Client: My target is a UbiC transcription regulator-associated domain-containing protein from Devosiaceae, or possibly one domain of it: MAADSEGWGMGLQFEVVDLRTDLICASEMVEGAASPEEAARRVLGIDVFRSGKRQDLVARVYWQRRGEPKNMVRLYSRPYFQ

My starting nanobody is: QVQLVESGGGMVQPGGSLRLSCAASGFTFSSDVMSWVRRAPGKGPEWVSYISSFFNATDYADSVKGRFTISRDNAKNTLYLQMNSLKPEDTALYYCARTRPIGGPGGEVIWGQGTQVTVSS

Predicted complex (target, then binder):
Amino acid sequence: MAADSEGWGMGLQFEVVDLRTDLICASEMVEGAASPEEAARRVLGIDVFRSGKRQDLVARVYWQRRGEPKNMVRLYSRPYFQ
Amino acid sequence: QVQLVESGGGMVQPGGSLRLSCAASGFTFSSDVMSWVRRAPGKGPEWVSYISSFFNATDYADSVKGRFTISRDNAKNTLYLQMNSLKPEDTALYYCARTRPIGGPGGEVIWGQGTQVTVSS
Repeated sequence: MAADSEGWGMGLQFEVVDLRTDLICASEMVEGAASPEEAARRVLGIDVFRSGKRQDLVARVYWQRRGEPKNMVRLYSRPYFQ
Repeated sequence: QVQLVESGGGMVQPGGSLRLSCAASGFTFSSDVMSWVRRAPGKGPEWVSYISSFFNATDYADSVKGRFTISRDNAKNTLYLQMNSLKPEDTALYYCARTRPIGGPGGEVIWGQGTQVTVSS
């Protein structure tokens, strides 16, 4: 099978909350993405990173496996530099 | 006709509590991100909280975390904001808002008329 192990037959759905508008947020659901980063790229149309400065925060991505707490990651438009 | 009507505002002493409601009609309530936004006297609008549409995930402005709780009742098409430990700086006109999905042309925010919260001794 050529399918990605993260997206393999599990039916994971990612809710991408777009934070680029400071006042009001919107979201979209993404199915079949291999990662929250991929889901965010599909919705936002930009590359995203797991770490960054607050001013570069562009999305929160949620998903939840049955019986587990909700998962969340913050995604940034620029990578963090130390 | 898409409509949002806020209620539950009023006058309360510092440390008090209020529960705001936002009744929605004219759209599929359960499929939209819902938000609370407030406007204090002489200031621009400030985002307070959202609740996401699919996972009901919540987030809050730092100034209200631990004191305010957003929730929704999809059966009643109603959004709530439970406000505890109120402070004078929470005095504002509170609006609920609905946003359209990101990918649609002409993304539109629908606002209610607002409900006044006044916190003073």

Where do they meet?

Consultant: At target strands and adjoining loops. With each chain numbered sequentially, not by an antibody scheme, the binder's framework and CDR3 cover the hydrophobic target residues Leu23 and Ile24. CDR1 faces target Cys25, Ala26 and Ser27, while CDR2 gathers around target Glu15 and Tyr62. All structures and outcomes here are computed, not measured.

Client: What does Pro105→Arg do in the binder's CDR3? The proline has no lasting target contact.

Consultant: Affinity is expected to stay about the same, so proline remains. Arginine finds no steady partner either, which suggests this position lies outside the interface.

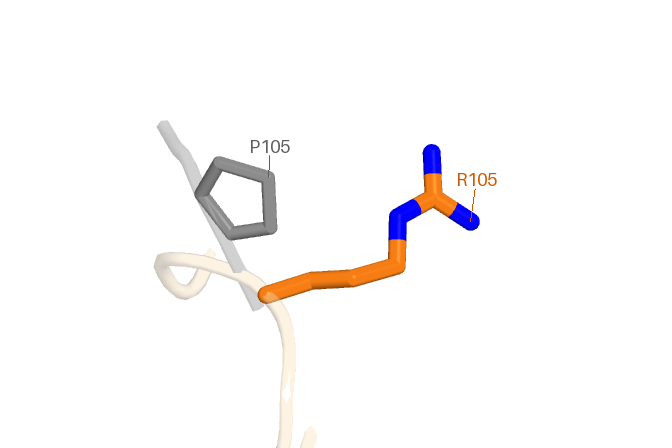
Pro105→Arg, with the old side chain gray and the new one orange; target residues, blue in other close-ups, are too distant to appear. Here and below, any dashes link polar atoms that lie close in one sampled model; the description keeps to bonds found in a majority of the models.

Client: And Val33→Asp in CDR1? The valine rests against target Cys25, Ala26 and Ser27.

Consultant: That is expected to reduce affinity, and valine stays. This candidate cannot be placed reliably on the target, so its contacts are unknown. Burying a charge in these surroundings may be costly.

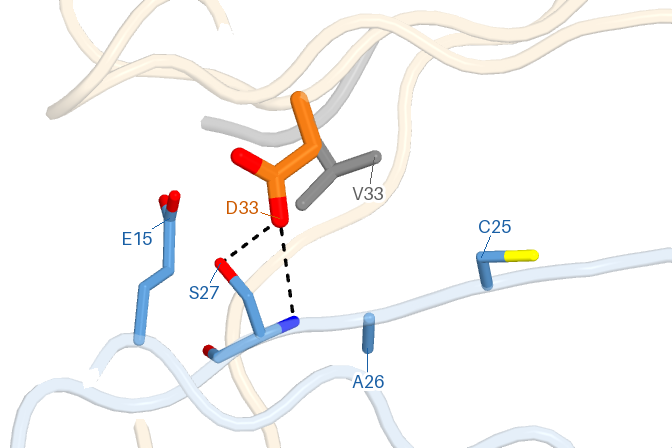
Val33→Asp beside target Glu15, Cys25, Ala26 and Ser27.

Client: In CDR3, Thr99 touches target Ile24, Cys25 and Ala26 and hydrogen-bonds to the Cys25 backbone. What about Thr99→Ala?

Consultant: It is expected to enhance affinity, making this the best design so far. Alanine gives up the hydrogen bond but touches target Ile24, as binder Ala97 now does too. A smaller side chain may let the surfaces settle together more comfortably.

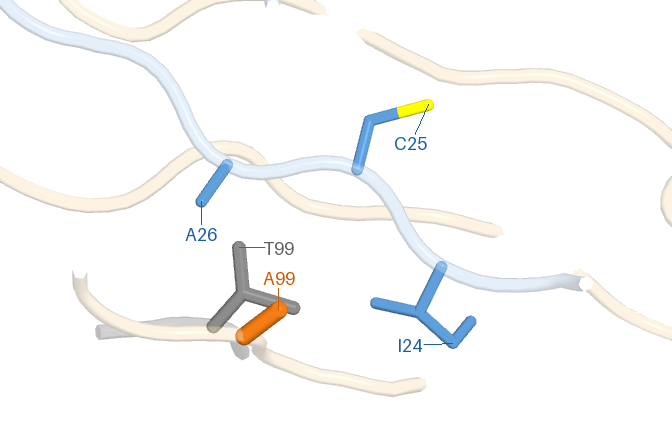
Thr99→Ala with target Ile24, Cys25 and Ala26.

Client: With Ala99 in place, how does Ser35→Thr fare? This CDR1 serine only grazes target Ile24 and Cys25.

Consultant: Predicted affinity is essentially unchanged, so serine is kept. Threonine, with its extra methyl group, packs against target Ile24, while binder Trp111 loses contact with target Leu23. The two effects may cancel.

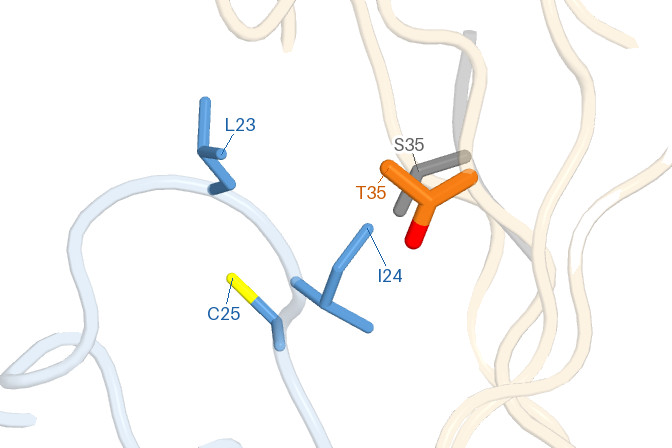
Ser35→Thr near target Leu23, Ile24 and Cys25.

Client: What about Gly107→Ile in CDR3, where the glycine makes no consistent contact?

Consultant: This substitution is expected to enhance affinity and is carried forward with Ala99. Isoleucine reaches target Thr21, Ile24 and Ala26. Binder Pro101 also meets target Glu28, though binder Ala97 slips from Ile24. The branched hydrocarbon probably helps by covering nonpolar surface that glycine cannot reach.

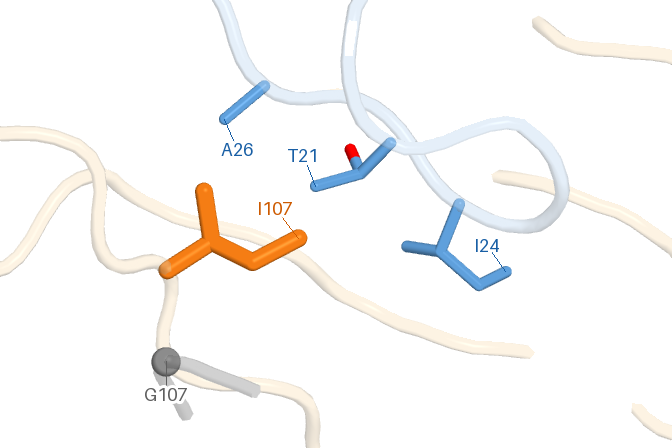
Gly107→Ile with target Thr21, Ile24 and Ala26.

Client: How does Val33→Asp do on this background? The valine still lies against target Cys25, Ala26 and Ser27.

Consultant: Here it is expected to reduce affinity, so it is not adopted. Aspartate touches target Ala26 and hydrogen-bonds to both the side chain and backbone of target Ser27, but sits near the negative target Glu15. Two hydrogen bonds disappear, from binder Tyr50 to target Tyr62 and from binder Ser53 to target Ser27. With these CDR2 neighbours, the new bonds apparently do not repay the disruption.

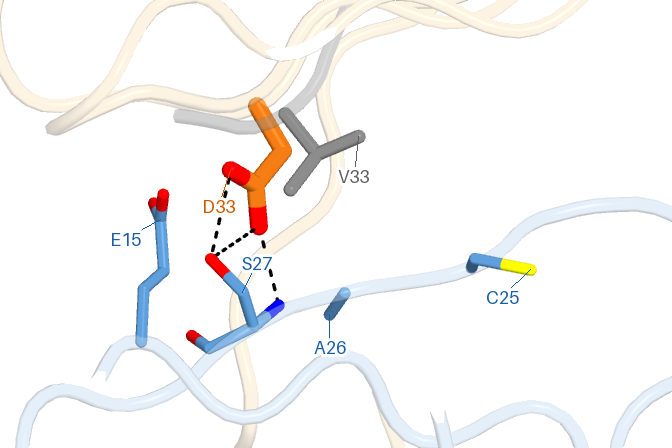
Val33→Asp among target Glu15, Cys25, Ala26 and Ser27.

Client: Phe54 in CDR2 contacts target Gln13, Glu15 and Met29, with a backbone hydrogen bond to Glu15. What happens with Phe54→His?

Consultant: Little change in affinity is expected, and phenylalanine stays. Histidine keeps the backbone bond, touches target Glu15 and Met29, and hydrogen-bonds to target Gln13. Either flat ring seems to suit this partly polar spot.

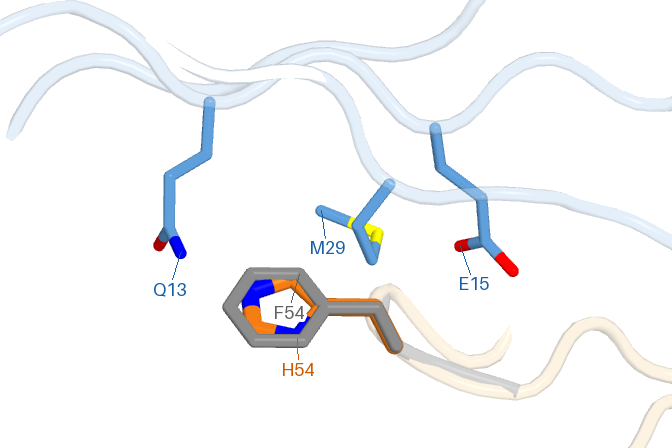
Phe54→His beside target Gln13, Glu15 and Met29.

Client: And Tyr50→Asp? This CDR2 tyrosine leans on target Val17 and Cys25 and hydrogen-bonds to target Tyr62.

Consultant: It is expected to reduce affinity sharply, so tyrosine is retained. Aspartate trades those contacts for a salt bridge with target Arg60. Other contacts appear, including a bridge from binder Asp59 to target Arg74, while binder Ile107 loses target Ile24. The added charge pairs probably cannot replace the ring's packing and hydrogen bond.

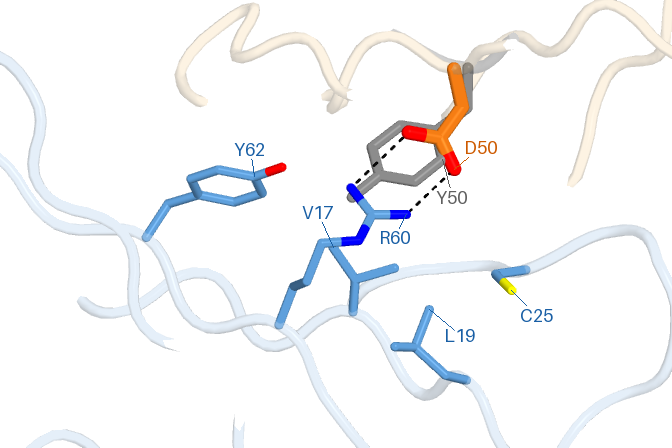
Tyr50→Asp with target Val17, Leu19, Cys25, Arg60 and Tyr62.

Client: Val109 in CDR3 sits against target Ile24. What does Val109→Leu give?

Consultant: A large drop in expected affinity, so valine remains. Leucine still touches Ile24, but binder Ile107 no longer does, and binder Ser53 loses its hydrogen bond to target Ser27. A salt bridge from binder Asp62 to target Arg54 appears. The longer side chain may crowd its neighbour and shift the fit.

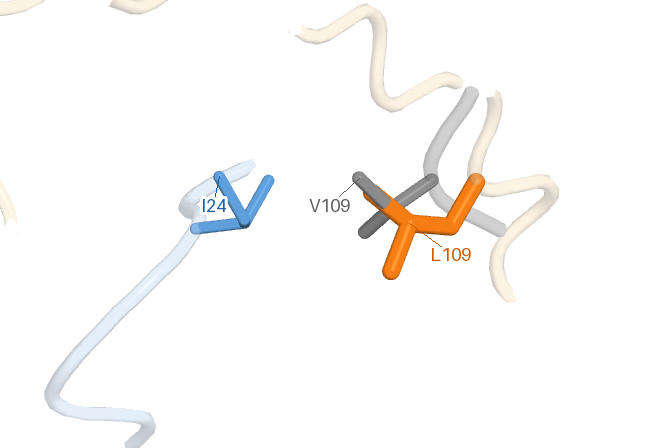
Val109→Leu next to target Ile24.

Client: What about Ala99→Phe? In the best design so far, that alanine touches target Ala26.

Consultant: This candidate is expected to reduce affinity greatly and is set aside. The ring contacts target Leu23, Ile24 and Cys25, but the binder's framework loses two contacts, Val37 with Leu23 and Trp111 with Ile24. Since alanine also outranks threonine, space here appears limited.

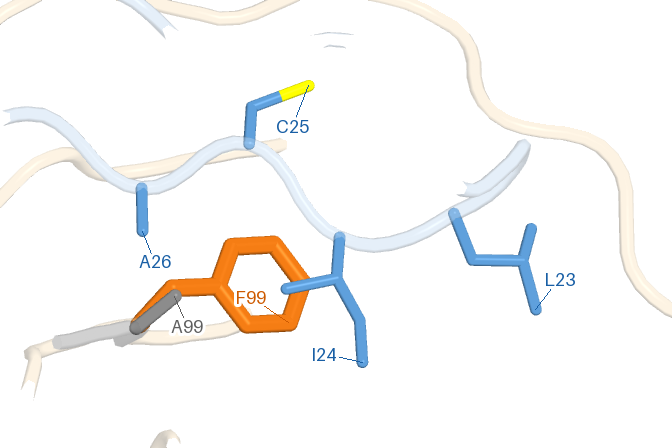
Ala99→Phe with target Leu23, Ile24, Cys25 and Ala26.

Client: How about Val33→Ser, replacing the valine that meets target Cys25, Ala26 and Ser27?

Consultant: Serine is expected to reduce affinity markedly, so it is not kept. It hydrogen-bonds to target Ser27, but valine's packing is gone, and binder Ile107 comes away from target Ile24. That polar contact is probably poor compensation for the lost coverage.

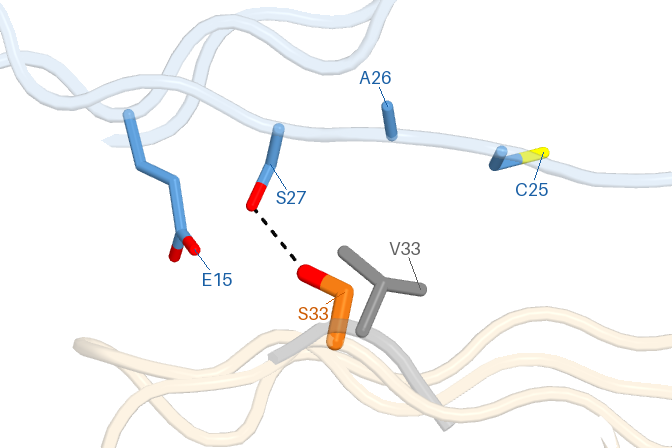
Val33→Ser near target Glu15, Cys25, Ala26 and Ser27.

Client: Ala97, at the base of CDR3, just brushes target Ile24. What follows from Ala97→Leu?

Consultant: The substitution is expected to reduce affinity, leaving alanine in place. Leucine reaches Ile24, while binder Ile107 and Trp111 both lose it. It seems to compete for surface that is already covered.

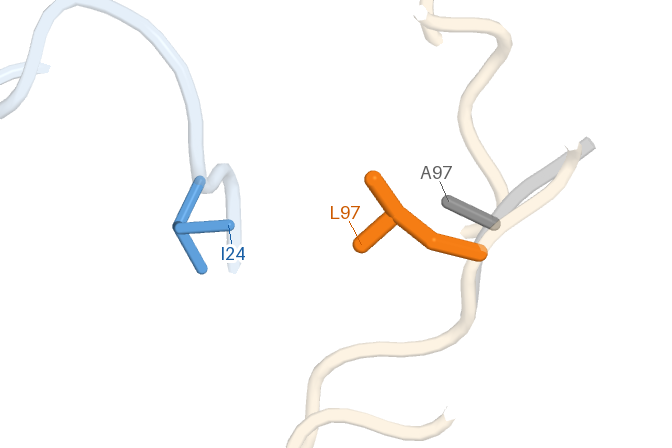
Ala97→Leu beside target Ile24.

Client: And Phe55→Lys in CDR2? The phenylalanine lies against target Glu15, Tyr62, Trp63 and Gln64, with backbone hydrogen bonds to target Glu15 and Lys70.

Consultant: Predicted affinity falls steeply, so phenylalanine stays. No dependable arrangement of the complex emerges, leaving the cause uncertain. Lysine lacks the broad aromatic face, and target Lys70 might repel it.

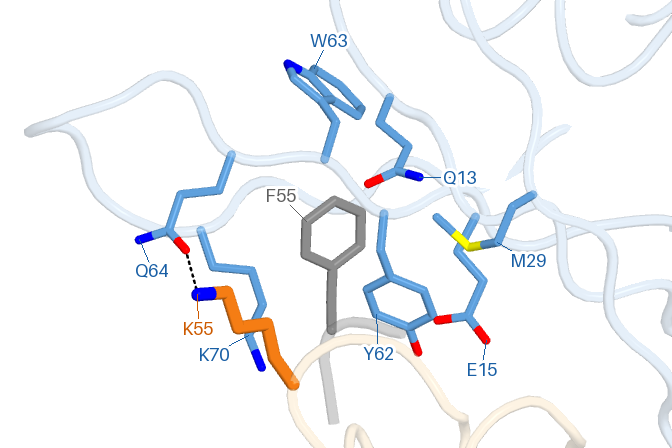
Phe55→Lys amid target residues including Glu15, Tyr62, Trp63, Gln64 and Lys70.

Client: What about Val33→Asp, Ser52→Thr and Ser53→Ala together? The valine touches target Cys25, Ala26 and Ser27. Both CDR2 serines hydrogen-bond to target Glu15, and Ser53 also bonds to target Ser27.

Consultant: Together they are expected to enhance affinity, and all three enter the best design so far. Asp33 touches target Ala26 and bonds to the side chain and backbone of target Ser27, still near target Glu15. Thr52 keeps its bond to Glu15 and adds packing there, while Ala53 keeps only the backbone bond. Binder Tyr50 loses target Cys25, and binder Phe54 stops packing against Glu15.

Client: Why would aspartate fare differently here?

Consultant: Perhaps removing the hydroxyl at binder position 53 leaves target Ser27 free for aspartate, while threonine steadies target Glu15. Neither CDR2 substitution appears alone, so the credit belongs to the combination.

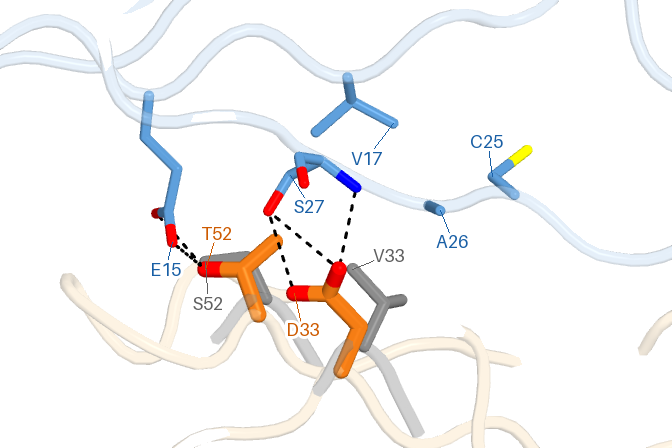
Val33→Asp and Ser52→Thr with target Glu15, Val17, Cys25, Ala26 and Ser27.

Client: From there, what does Ile107→Tyr do? The isoleucine covers target Thr21, Ile24 and Ala26.

Consultant: Tyrosine is expected to reduce affinity, so isoleucine remains. Of those three partners it keeps only Ala26, and binder Ala53 loses its backbone bond to target Glu15. Binder Asp33 and Ser35 gain contacts with target Cys25, as does binder Trp47 with target Leu23. Even so, the long, flat ring probably fits this patch less well than a compact branched chain.

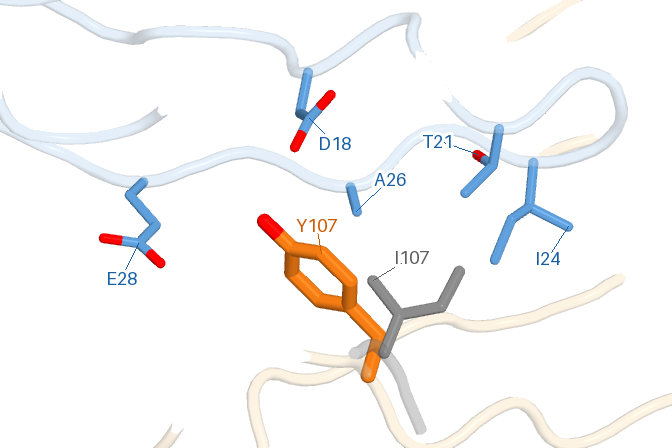
Ile107→Tyr with target Asp18, Thr21, Ile24, Ala26 and Glu28.

Client: And Ala53→Asn, Phe54→Asn and Val109→Leu together? Ala53 and Phe54 make backbone bonds to target Glu15, Phe54 touches target Gln13 and Met29, and Val109 meets target Ile24.

Consultant: The combination is expected to reduce affinity severely and is not adopted. Its placement is too uncertain to read contacts from. Val109→Leu is unfavorable alone on an earlier background and may contribute, but the effects of the asparagines cannot be separated.

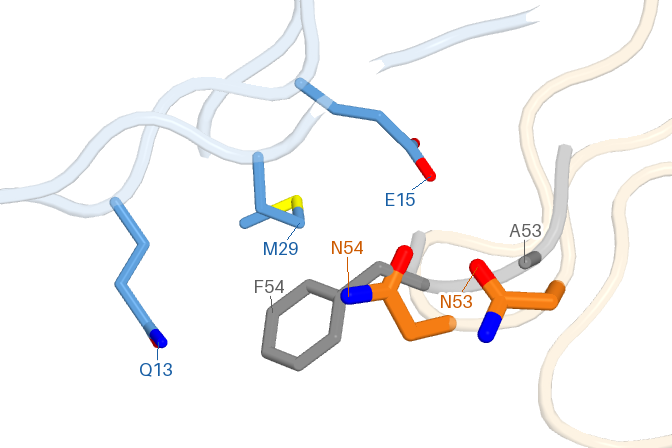
Phe54→Asn and Ala53→Asn, laid onto the earlier design's pose, with target Gln13, Glu15 and Met29.

Client: Which design comes out best overall?

Consultant: The one carrying Val33→Asp, Ser52→Thr, Ser53→Ala, Thr99→Ala and Gly107→Ile. That set is expected to enhance affinity greatly over the start, and the interface is confidently modelled. Its sequence is: QVQLVESGGGMVQPGGSLRLSCAASGFTFSSDDMSWVRRAPGKGPEWVSYITAFFNATDYADSVKGRFTISRDNAKNTLYLQMNSLKPEDTALYYCARARPIGGPGIEVIWGQGTQVTVSS

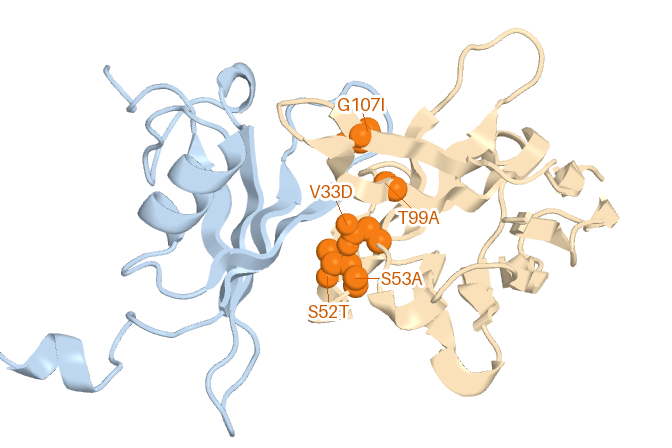
The whole final complex, target pale blue and binder pale orange, with side chains that differ from the start as orange spheres.

Client: So what does this target want from a binder?

Consultant: Around target Leu23, Ile24 and Ala26, the predictions favor closely fitted hydrophobic side chains: binder Ile107 and Val109, with framework Val37, Pro45 and Trp111, and small alanines at 97 and 99. Larger replacements at 97, 99, 107 or 109 fare worse, even when they add contacts.

Around target Glu15 and Tyr62, they favor the aromatic binder residues Tyr50 and Phe55, with either phenylalanine or histidine at 54. The CDR2 backbone hydrogen-bonds to target Glu15 and Lys70, and binder Asp59 pairs with target Arg60. Aspartate at binder position 33 is favored in company with Thr52 and Ala53; with serines there, valine does better.

The predictions argue against serine at 33, against swapping the rings at 50 or 55 for charged side chains, and against gaining a contact by displacing a neighbour.